The surface this binder covers on its target, a 5-formyltetrahydrofolate cyclo-ligase from Eubacteriales, includes the exposed face of a helix near the N-terminus, part of a neighbouring helix, and strands near the C-terminus. It mixes hydrophobic patches with many arginines and lysines. All structures here are computed, and every gain, loss or tie is likewise an estimate, with no measurement behind it.

Target sequence: MKLINTDRFAAEAKFVRLRRYRDADVVMCYVSTKEEADTWWLLKTILQDGKLPAVPRVDGDTMEFYIIESLNELEPGKFGIFEPLQQCRIYLPGGAELMAVPGVRFDESCNRMGHGRGYYDKYFGKYGQECFFKVALTTEDCVEEELADRKPHDIPMDVILTEKRVIQRDRCTVER

Starting binder, a 68-residue minibinder: QEDFEFAEVDIRIIKDFFRDQYEENGLTKDEFIRLFKAVFGDLEDDEEYERLLEEFEAFFRELARRRQ

A model of the two together, with the target as the first chain:
């Protein structure tokens, strides 16, 4: 399986094609590092569409999301990740939230392995995982048949988007 | 099923995406079309797919012309 330079961006283009994206006023979305799919394009696109990104900031053991109205409201933060300015308004999820979720590895049952700190799993536990439609943006080479060390409290994604396919939790994989 | 579906295509947003990738990565025609197939592959059996492909091929030619 061969990746080309553009494969890591295809998932974002699929993400904005989702009906849930089209219908959303707020889109919860992480700010990518160089090693992740480039969510800077996605954040810009959300703003250009007249929607608002809600972007995470980590404070100690907790993570919350904050509304930004411009990419200029992002500053360098912890872990080398840009974070919203302190004055940005906290976003409290009200249900039916669309979220782009980062991860290191995924499997065909939509399980996710993150960076080991559990911030997203704790966040989903705090507000109730059913409040969120959770979408992973990744490439096919990060998707395995099964993650060997999955834990009972790990929250799966609802959908994984790659350059090759759409993987839907609890359903047959949607290919092509 | 109801929790997942693609919306009717908003070609403007997707063209902006392709322009940004073309400008940042210098896509060849083959890479541009591969990206098209990655993004729109779910429509391959839909009547709209061929129209979109023709439109994006024309868009590639426009981008290549403007770069000169």

In the starting model, the binder's N-terminal loop runs past target Arg17, Leu18 and Arg19, making backbone hydrogen bonds to the arginines. Its first helix lies against target Phe9, Ala13 and Trp41, and its second against target Thr6, Ala10, Lys14 and Arg17. Each trial changes the working design, meaning the best binder so far.

Trial 1 combines F6V, E8M and Q21A. With these changes, predicted binding appears diminished. Originally, binder Phe6 nestles among target Lys14, Arg17, Leu18 and Val166, binder Glu8 grazes target Arg22, and binder Gln21 leans on target Phe9. The variant cannot be placed reliably, so its contacts are unknown. Shrinking Phe6 could leave a hollow, but any of the changes might be responsible.

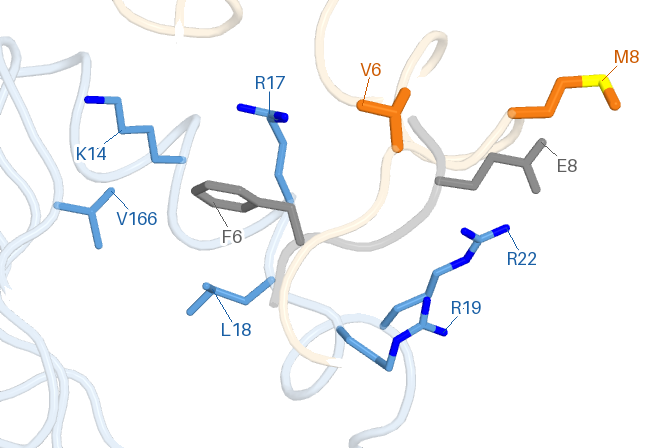
F6V and E8M overlaid on the earlier pose near target Arg17, Leu18, Arg22 and Val166, with old side chains gray, new ones orange and target residues blue. The close-ups each come from a single predicted structure, whose polar contacts are dashed; only those that persist from model to model count as bonds in the text.

Trial 2 is Y22F. Between the working design and this variant, the better predicted binder is the working design. Neither ring at this first-helix position keeps contact with the target, and binder Phe4 even gains a contact with target Phe133. The interface does not explain why losing the hydroxyl hurts.

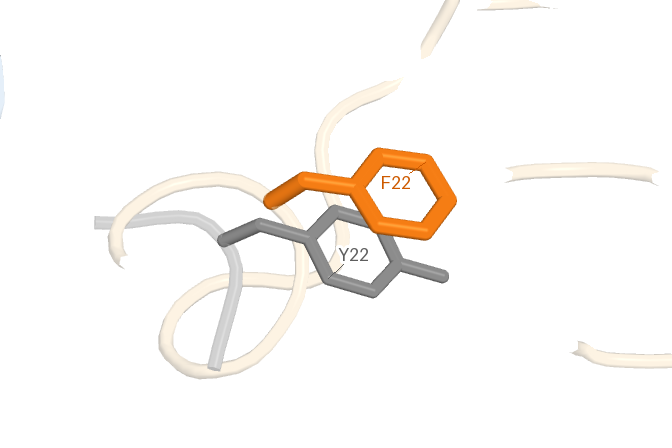
Y22F, with no target residue close enough to draw.

Trial 3 is L27F. Against the working design, it likely loses on predicted binding. In the loop after the binder's first helix, leucine only brushes target Thr6, whereas phenylalanine rests against it. Binder Phe4 also reaches target Phe133, but binder Arg34 loses its salt bridge to target Asp7. The larger ring may disturb its surroundings more than the added packing repays.

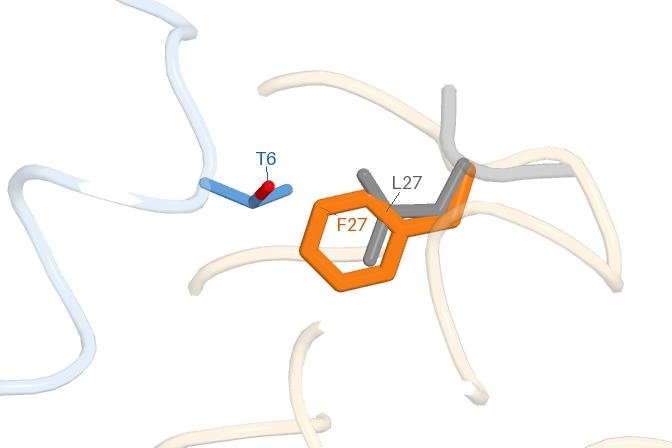
L27F beside target Thr6.

Trial 4 combines I13L, F17M and R34L. In their presence, predicted binding appears essentially unaffected, and the working design stays. Binder position 13 trades target Trp41 for Thr45 while keeping Asp49. Binder Met17 keeps target Ala13 but meets Glu12 in place of Phe9 and Trp41. Binder Leu34 gives up the salt bridge to target Asp7. Apparently this region accepts some hydrophobic repacking and can manage without that bridge, although gains and losses could be cancelling.

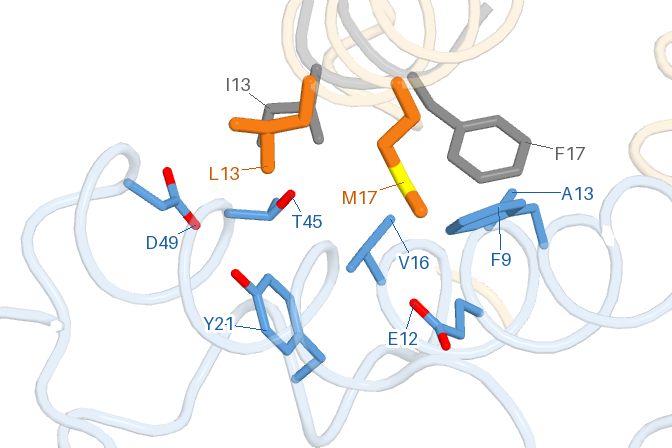
F17M and I13L among target Phe9, Glu12, Ala13, Thr45 and Asp49.

Trial 5 combines F6Y, L35Y and L43Y. Of the two designs, the working design is the better predicted binder by far. Beforehand, binder Phe6 sits by target Leu18 and Val166, binder Leu35 covers target Thr6 and Ala10, and binder Leu43 skims target Arg17. No dependable binding arrangement emerges for the variant. The tyrosines add bulk and polar hydroxyls, which may fit poorly, but their effects cannot be separated here.

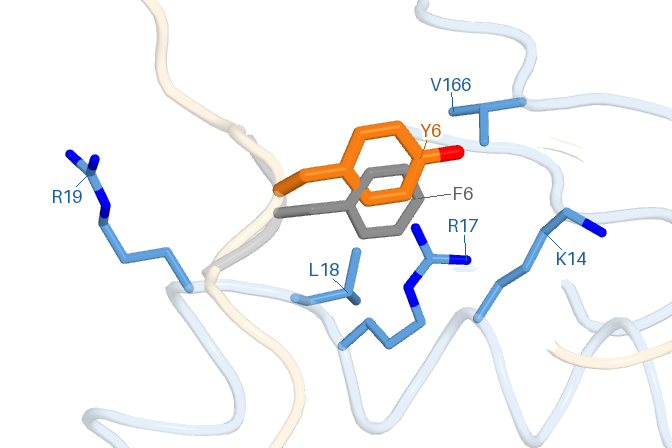
F6Y with target Lys14, Arg17, Leu18, Arg19 and Val166.

Trial 6 is N25F. Against the working design, it likely wins on predicted binding by a wide margin. At the end of the binder's first helix, asparagine hardly reaches target Phe9, while phenylalanine settles against both Phe9 and Asn5. Covering an exposed aromatic side chain with another ring plausibly buries useful hydrophobic surface, outweighing the contact lost between binder Phe6 and target Lys14. N25F joins the working design.

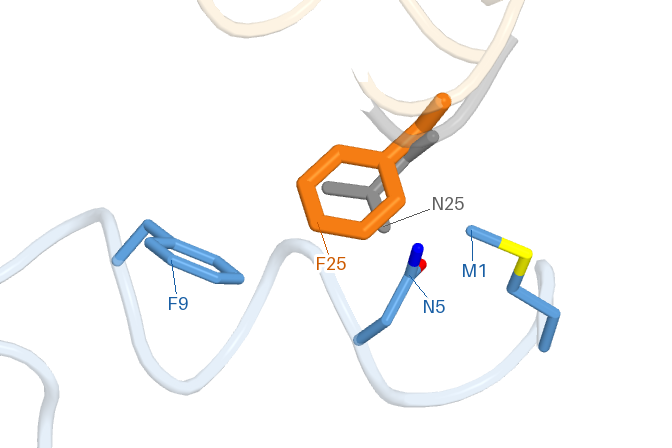
N25F beside target Met1, Asn5 and Phe9.

Trial 7 is D16I. In its presence, predicted binding appears greatly diminished. The aspartate on the binder's first helix lightly touches target Trp41, and isoleucine merely grazes target Gln48. Binder Ile13 also leaves target Trp41, though it gains Asp49, and binder Phe6 and Leu27 pick up target Lys14 and Thr6. This polar edge may suit a carboxylate better than a branched hydrophobe with little to cover.

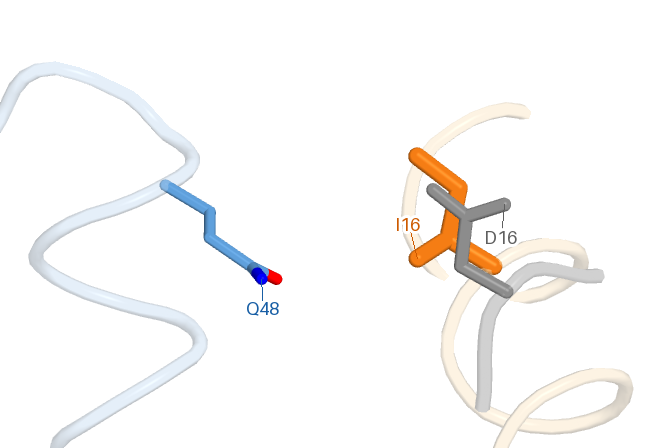
D16I near target Gln48.

Trial 8 combines E5A, F17L and Q21N. The better predicted binder of the pair is the working design. Binder Ala5 keeps its backbone hydrogen bond and packing with target Arg19 but cannot form glutamate's salt bridge. Binder Leu17 retains target Phe9, Ala13 and Trp41, and binder Asn21 adds target Thr6 to Phe9. Contacts also appear elsewhere, including binder Ile14 with target Ala13. The missing charge pair is a reasonable suspect, though the shorter side chains at 17 and 21 could contribute.

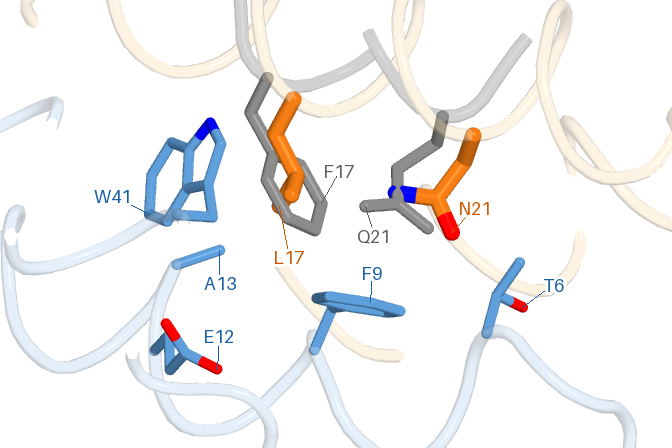
F17L and Q21N with target Thr6, Phe9, Ala13 and Trp41.

Trial 9 is F6Y alone. Against the working design, it likely loses heavily on predicted binding. Tyrosine in the binder's N-terminal loop still touches target Arg17 and Leu18, but loses phenylalanine's contact with Val166. The hydroxyl probably keeps the ring from seating in this hydrophobic recess. This change could therefore account for much of the loss in trial 5.

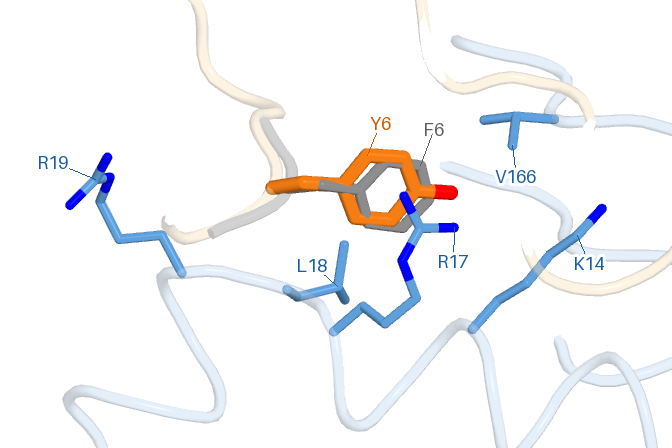
F6Y on its own, near target Arg17, Leu18 and Val166.

Trial 10 combines D3F, E31I and R34E. With these present, predicted binding appears sharply diminished. In the working design, binder Asp3 forms salt bridges with target Arg20 and Arg171 and touches Phe133, binder Glu31 has no lasting partner, and binder Arg34 pairs with target Asp7. The variant's placement is too uncertain to interpret. Removing an acid from between arginines and putting another near Asp7 both look unfavorable, but neither is tested alone.

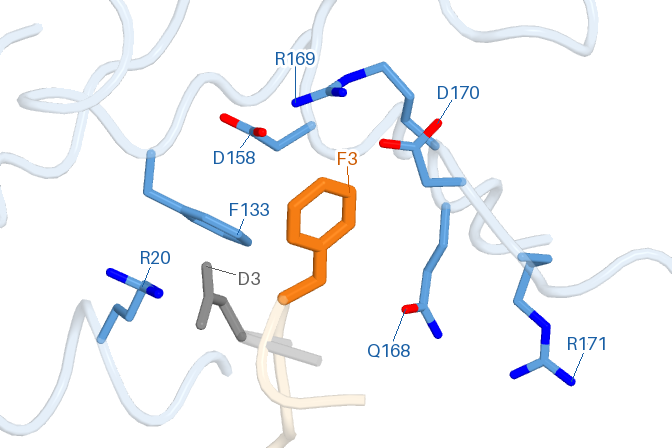
D3F near target Arg20, Phe133 and Arg171.

Trial 11 is D42Q. Of the working design and the variant, the working design is expected to bind better. Just beyond the binder's second helix, aspartate forms a salt bridge with target Arg17. Neutral glutamine lies against target Val166 instead, and binder Phe4 gains target Phe133. That packing seems a poor exchange for balancing the charge of an arginine that the binder closely surrounds.

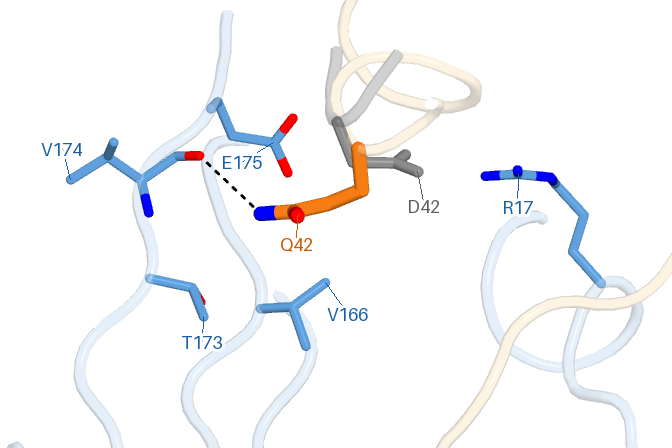
D42Q with target Arg17 and Val166.

Trial 12 is F17Y. Against the working design, it likely loses badly on predicted binding. Binder Tyr17 keeps target Phe9, Ala13 and Trp41 and adds hydrogen bonds to the backbone of Phe9 and Ala10. Binder Phe6 and Ile14 gain target Lys14 and Arg17, but binder Phe25 comes off target Phe9. Accommodating the hydroxyl may cost that valuable ring contact, and new hydrogen bonds need not repay the price of burying a polar group.

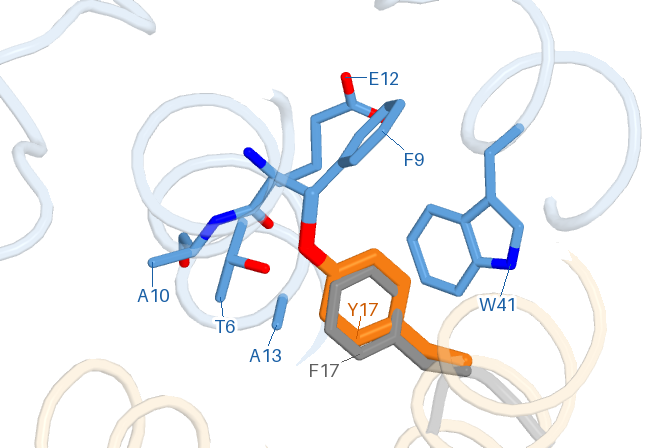
F17Y with target Phe9, Ala10, Ala13 and Trp41.

Trial 13 is F25L. In its presence, predicted binding appears much diminished. Where the binder's phenylalanine lies firmly against target Asn5 and Phe9, leucine only skims those residues and Thr6. New contacts from binder Phe4 and Phe6 to target Phe133 and Lys14 do not compensate. Since both asparagine and leucine do poorly here, the site seems to need a ring's reach and flat face as well as hydrophobicity.

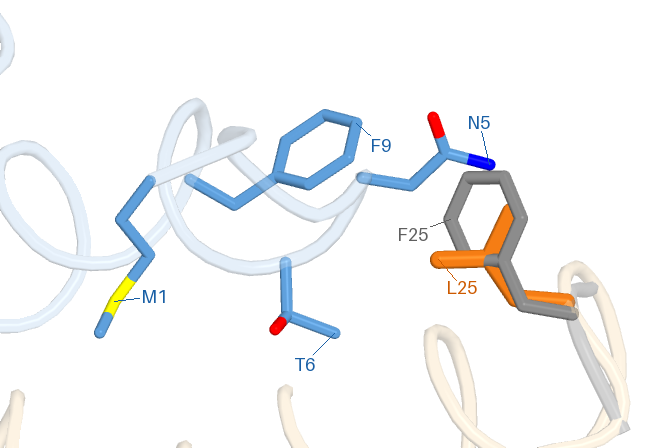
F25L beside target Asn5, Thr6 and Phe9.

Trial 14 is V39Y. Between the two designs, the working design is by far the better predicted binder. Valine on the binder's second helix fits against target Ala13, while its backbone hydrogen-bonds to target Arg17. With tyrosine, the model finds no trustworthy fit. A side chain facing an alanine across closely spaced helices probably has little room to grow.

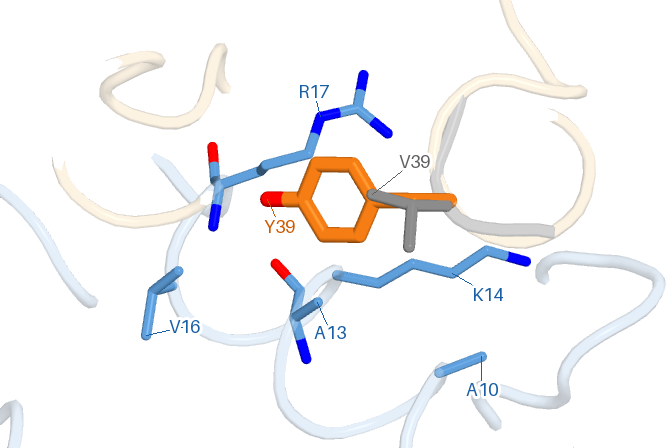
V39Y overlaid on the earlier pose near target Ala10, Ala13, Lys14 and Arg17.

Trial 15 is G41N. Against the working design, it likely wins decisively on predicted binding. Glycine in the loop after the binder's second helix makes no persistent contact. Asparagine hydrogen-bonds to target Lys14 and to the backbone of target Glu163 and Lys164. Its amide can both donate and accept hydrogen bonds, which seems to suit this polar spot. Elsewhere, binder Glu31 bonds to the backbone of target Ile4, and binder Phe4 and Ile14 gain target Phe133 and Arg17. G41N is carried forward.

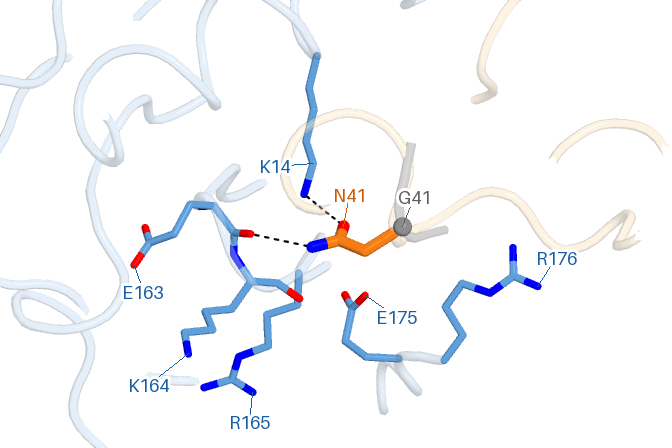
G41N with target Lys14, Glu163 and Lys164.

Trial 16 is D20G. In its presence, predicted binding appears strongly diminished. Binder Asp20 rests against target Trp41 and forms a salt bridge with Lys44, and glycine does neither. Binder Glu31 also loses its bond to target Ile4, although binder Val39 gains target Ala10. Besides removing contacts, glycine may loosen the binder's first helix.

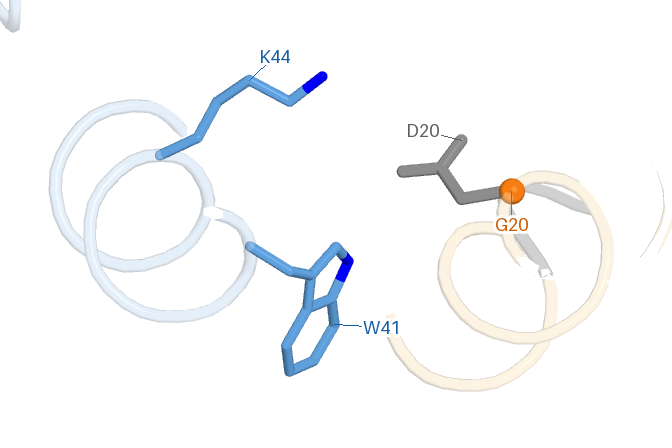
D20G near target Trp41 and Lys44.

Trial 17 combines E2S, F4V and I14M. Of the two designs, the better predicted binder is the variant. Binder Ser2 brushes target Phe133 and Gln168, where glutamate had no stable partner. Binder Val4 gives up target Leu18, Phe133 and Val166, but keeps Val159 and Gln168 and adds a backbone hydrogen bond to Gln168. Binder Met14 touches target Arg17 as isoleucine did, and binder Asp16 now hydrogen-bonds to target Trp41. The smaller valine may let the backbone approach more closely, but no single change can be credited. All three are kept.

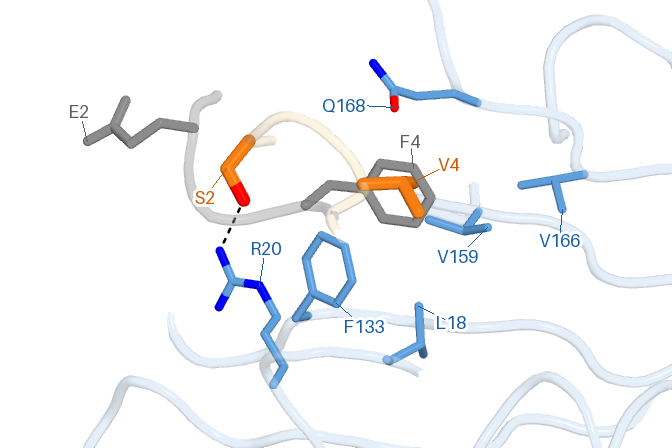
F4V and E2S near target Phe133, Val159, Val166 and Gln168.

The best design overall carries E2S, F4V, I14M, N25F and G41N. It is predicted to bind far better than the starting design, with a confidently modelled interface.

Final sequence: QSDVEFAEVDIRIMKDFFRDQYEEFGLTKDEFIRLFKAVFNDLEDDEEYERLLEEFEAFFRELARRRQ

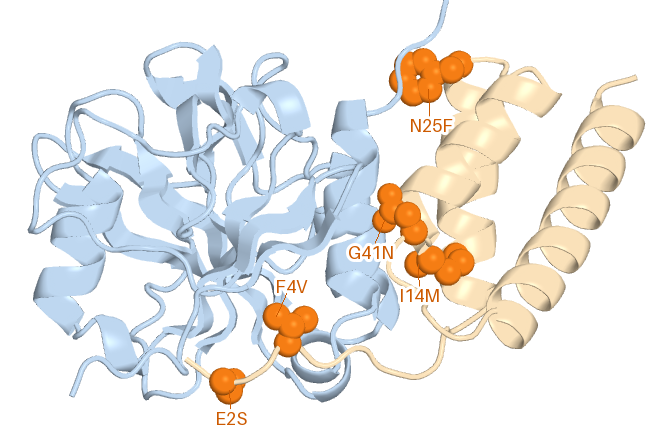
The final complex, with the target pale blue, the binder pale orange and side chains that differ from the start as orange spheres.

For this target, the predictions favor a close hydrophobic fit bordered by well-placed polar groups. The binder wants phenylalanine at 25 over target Phe9, and phenylalanine at 6 against target Leu18 and Val166. Position 17, by target Phe9, Ala13 and Trp41, favors a nonpolar side chain, with phenylalanine retained and methionine tolerated in one combination. Position 39 favors a compact residue such as valine opposite target Ala13.

On the polar side, the models favor asparagine at binder position 41 for target Lys14 and the nearby backbone, and aspartates at 16, 20 and 42 for target Trp41, Lys44 and Arg17. Binder Asp3 and Glu5, paired with target Arg171 and Arg19, also look worth keeping, as do Val4 and the N-terminal loop's backbone hydrogen bonds, though that evidence is less direct.

The predictions argue against tyrosine at binder positions 6, 17 and 39, a smaller side chain at 25, phenylalanine at 22 or 27, and removing the acids along the interface's edge. An added contact does not reliably improve predicted binding, especially when it displaces a useful one.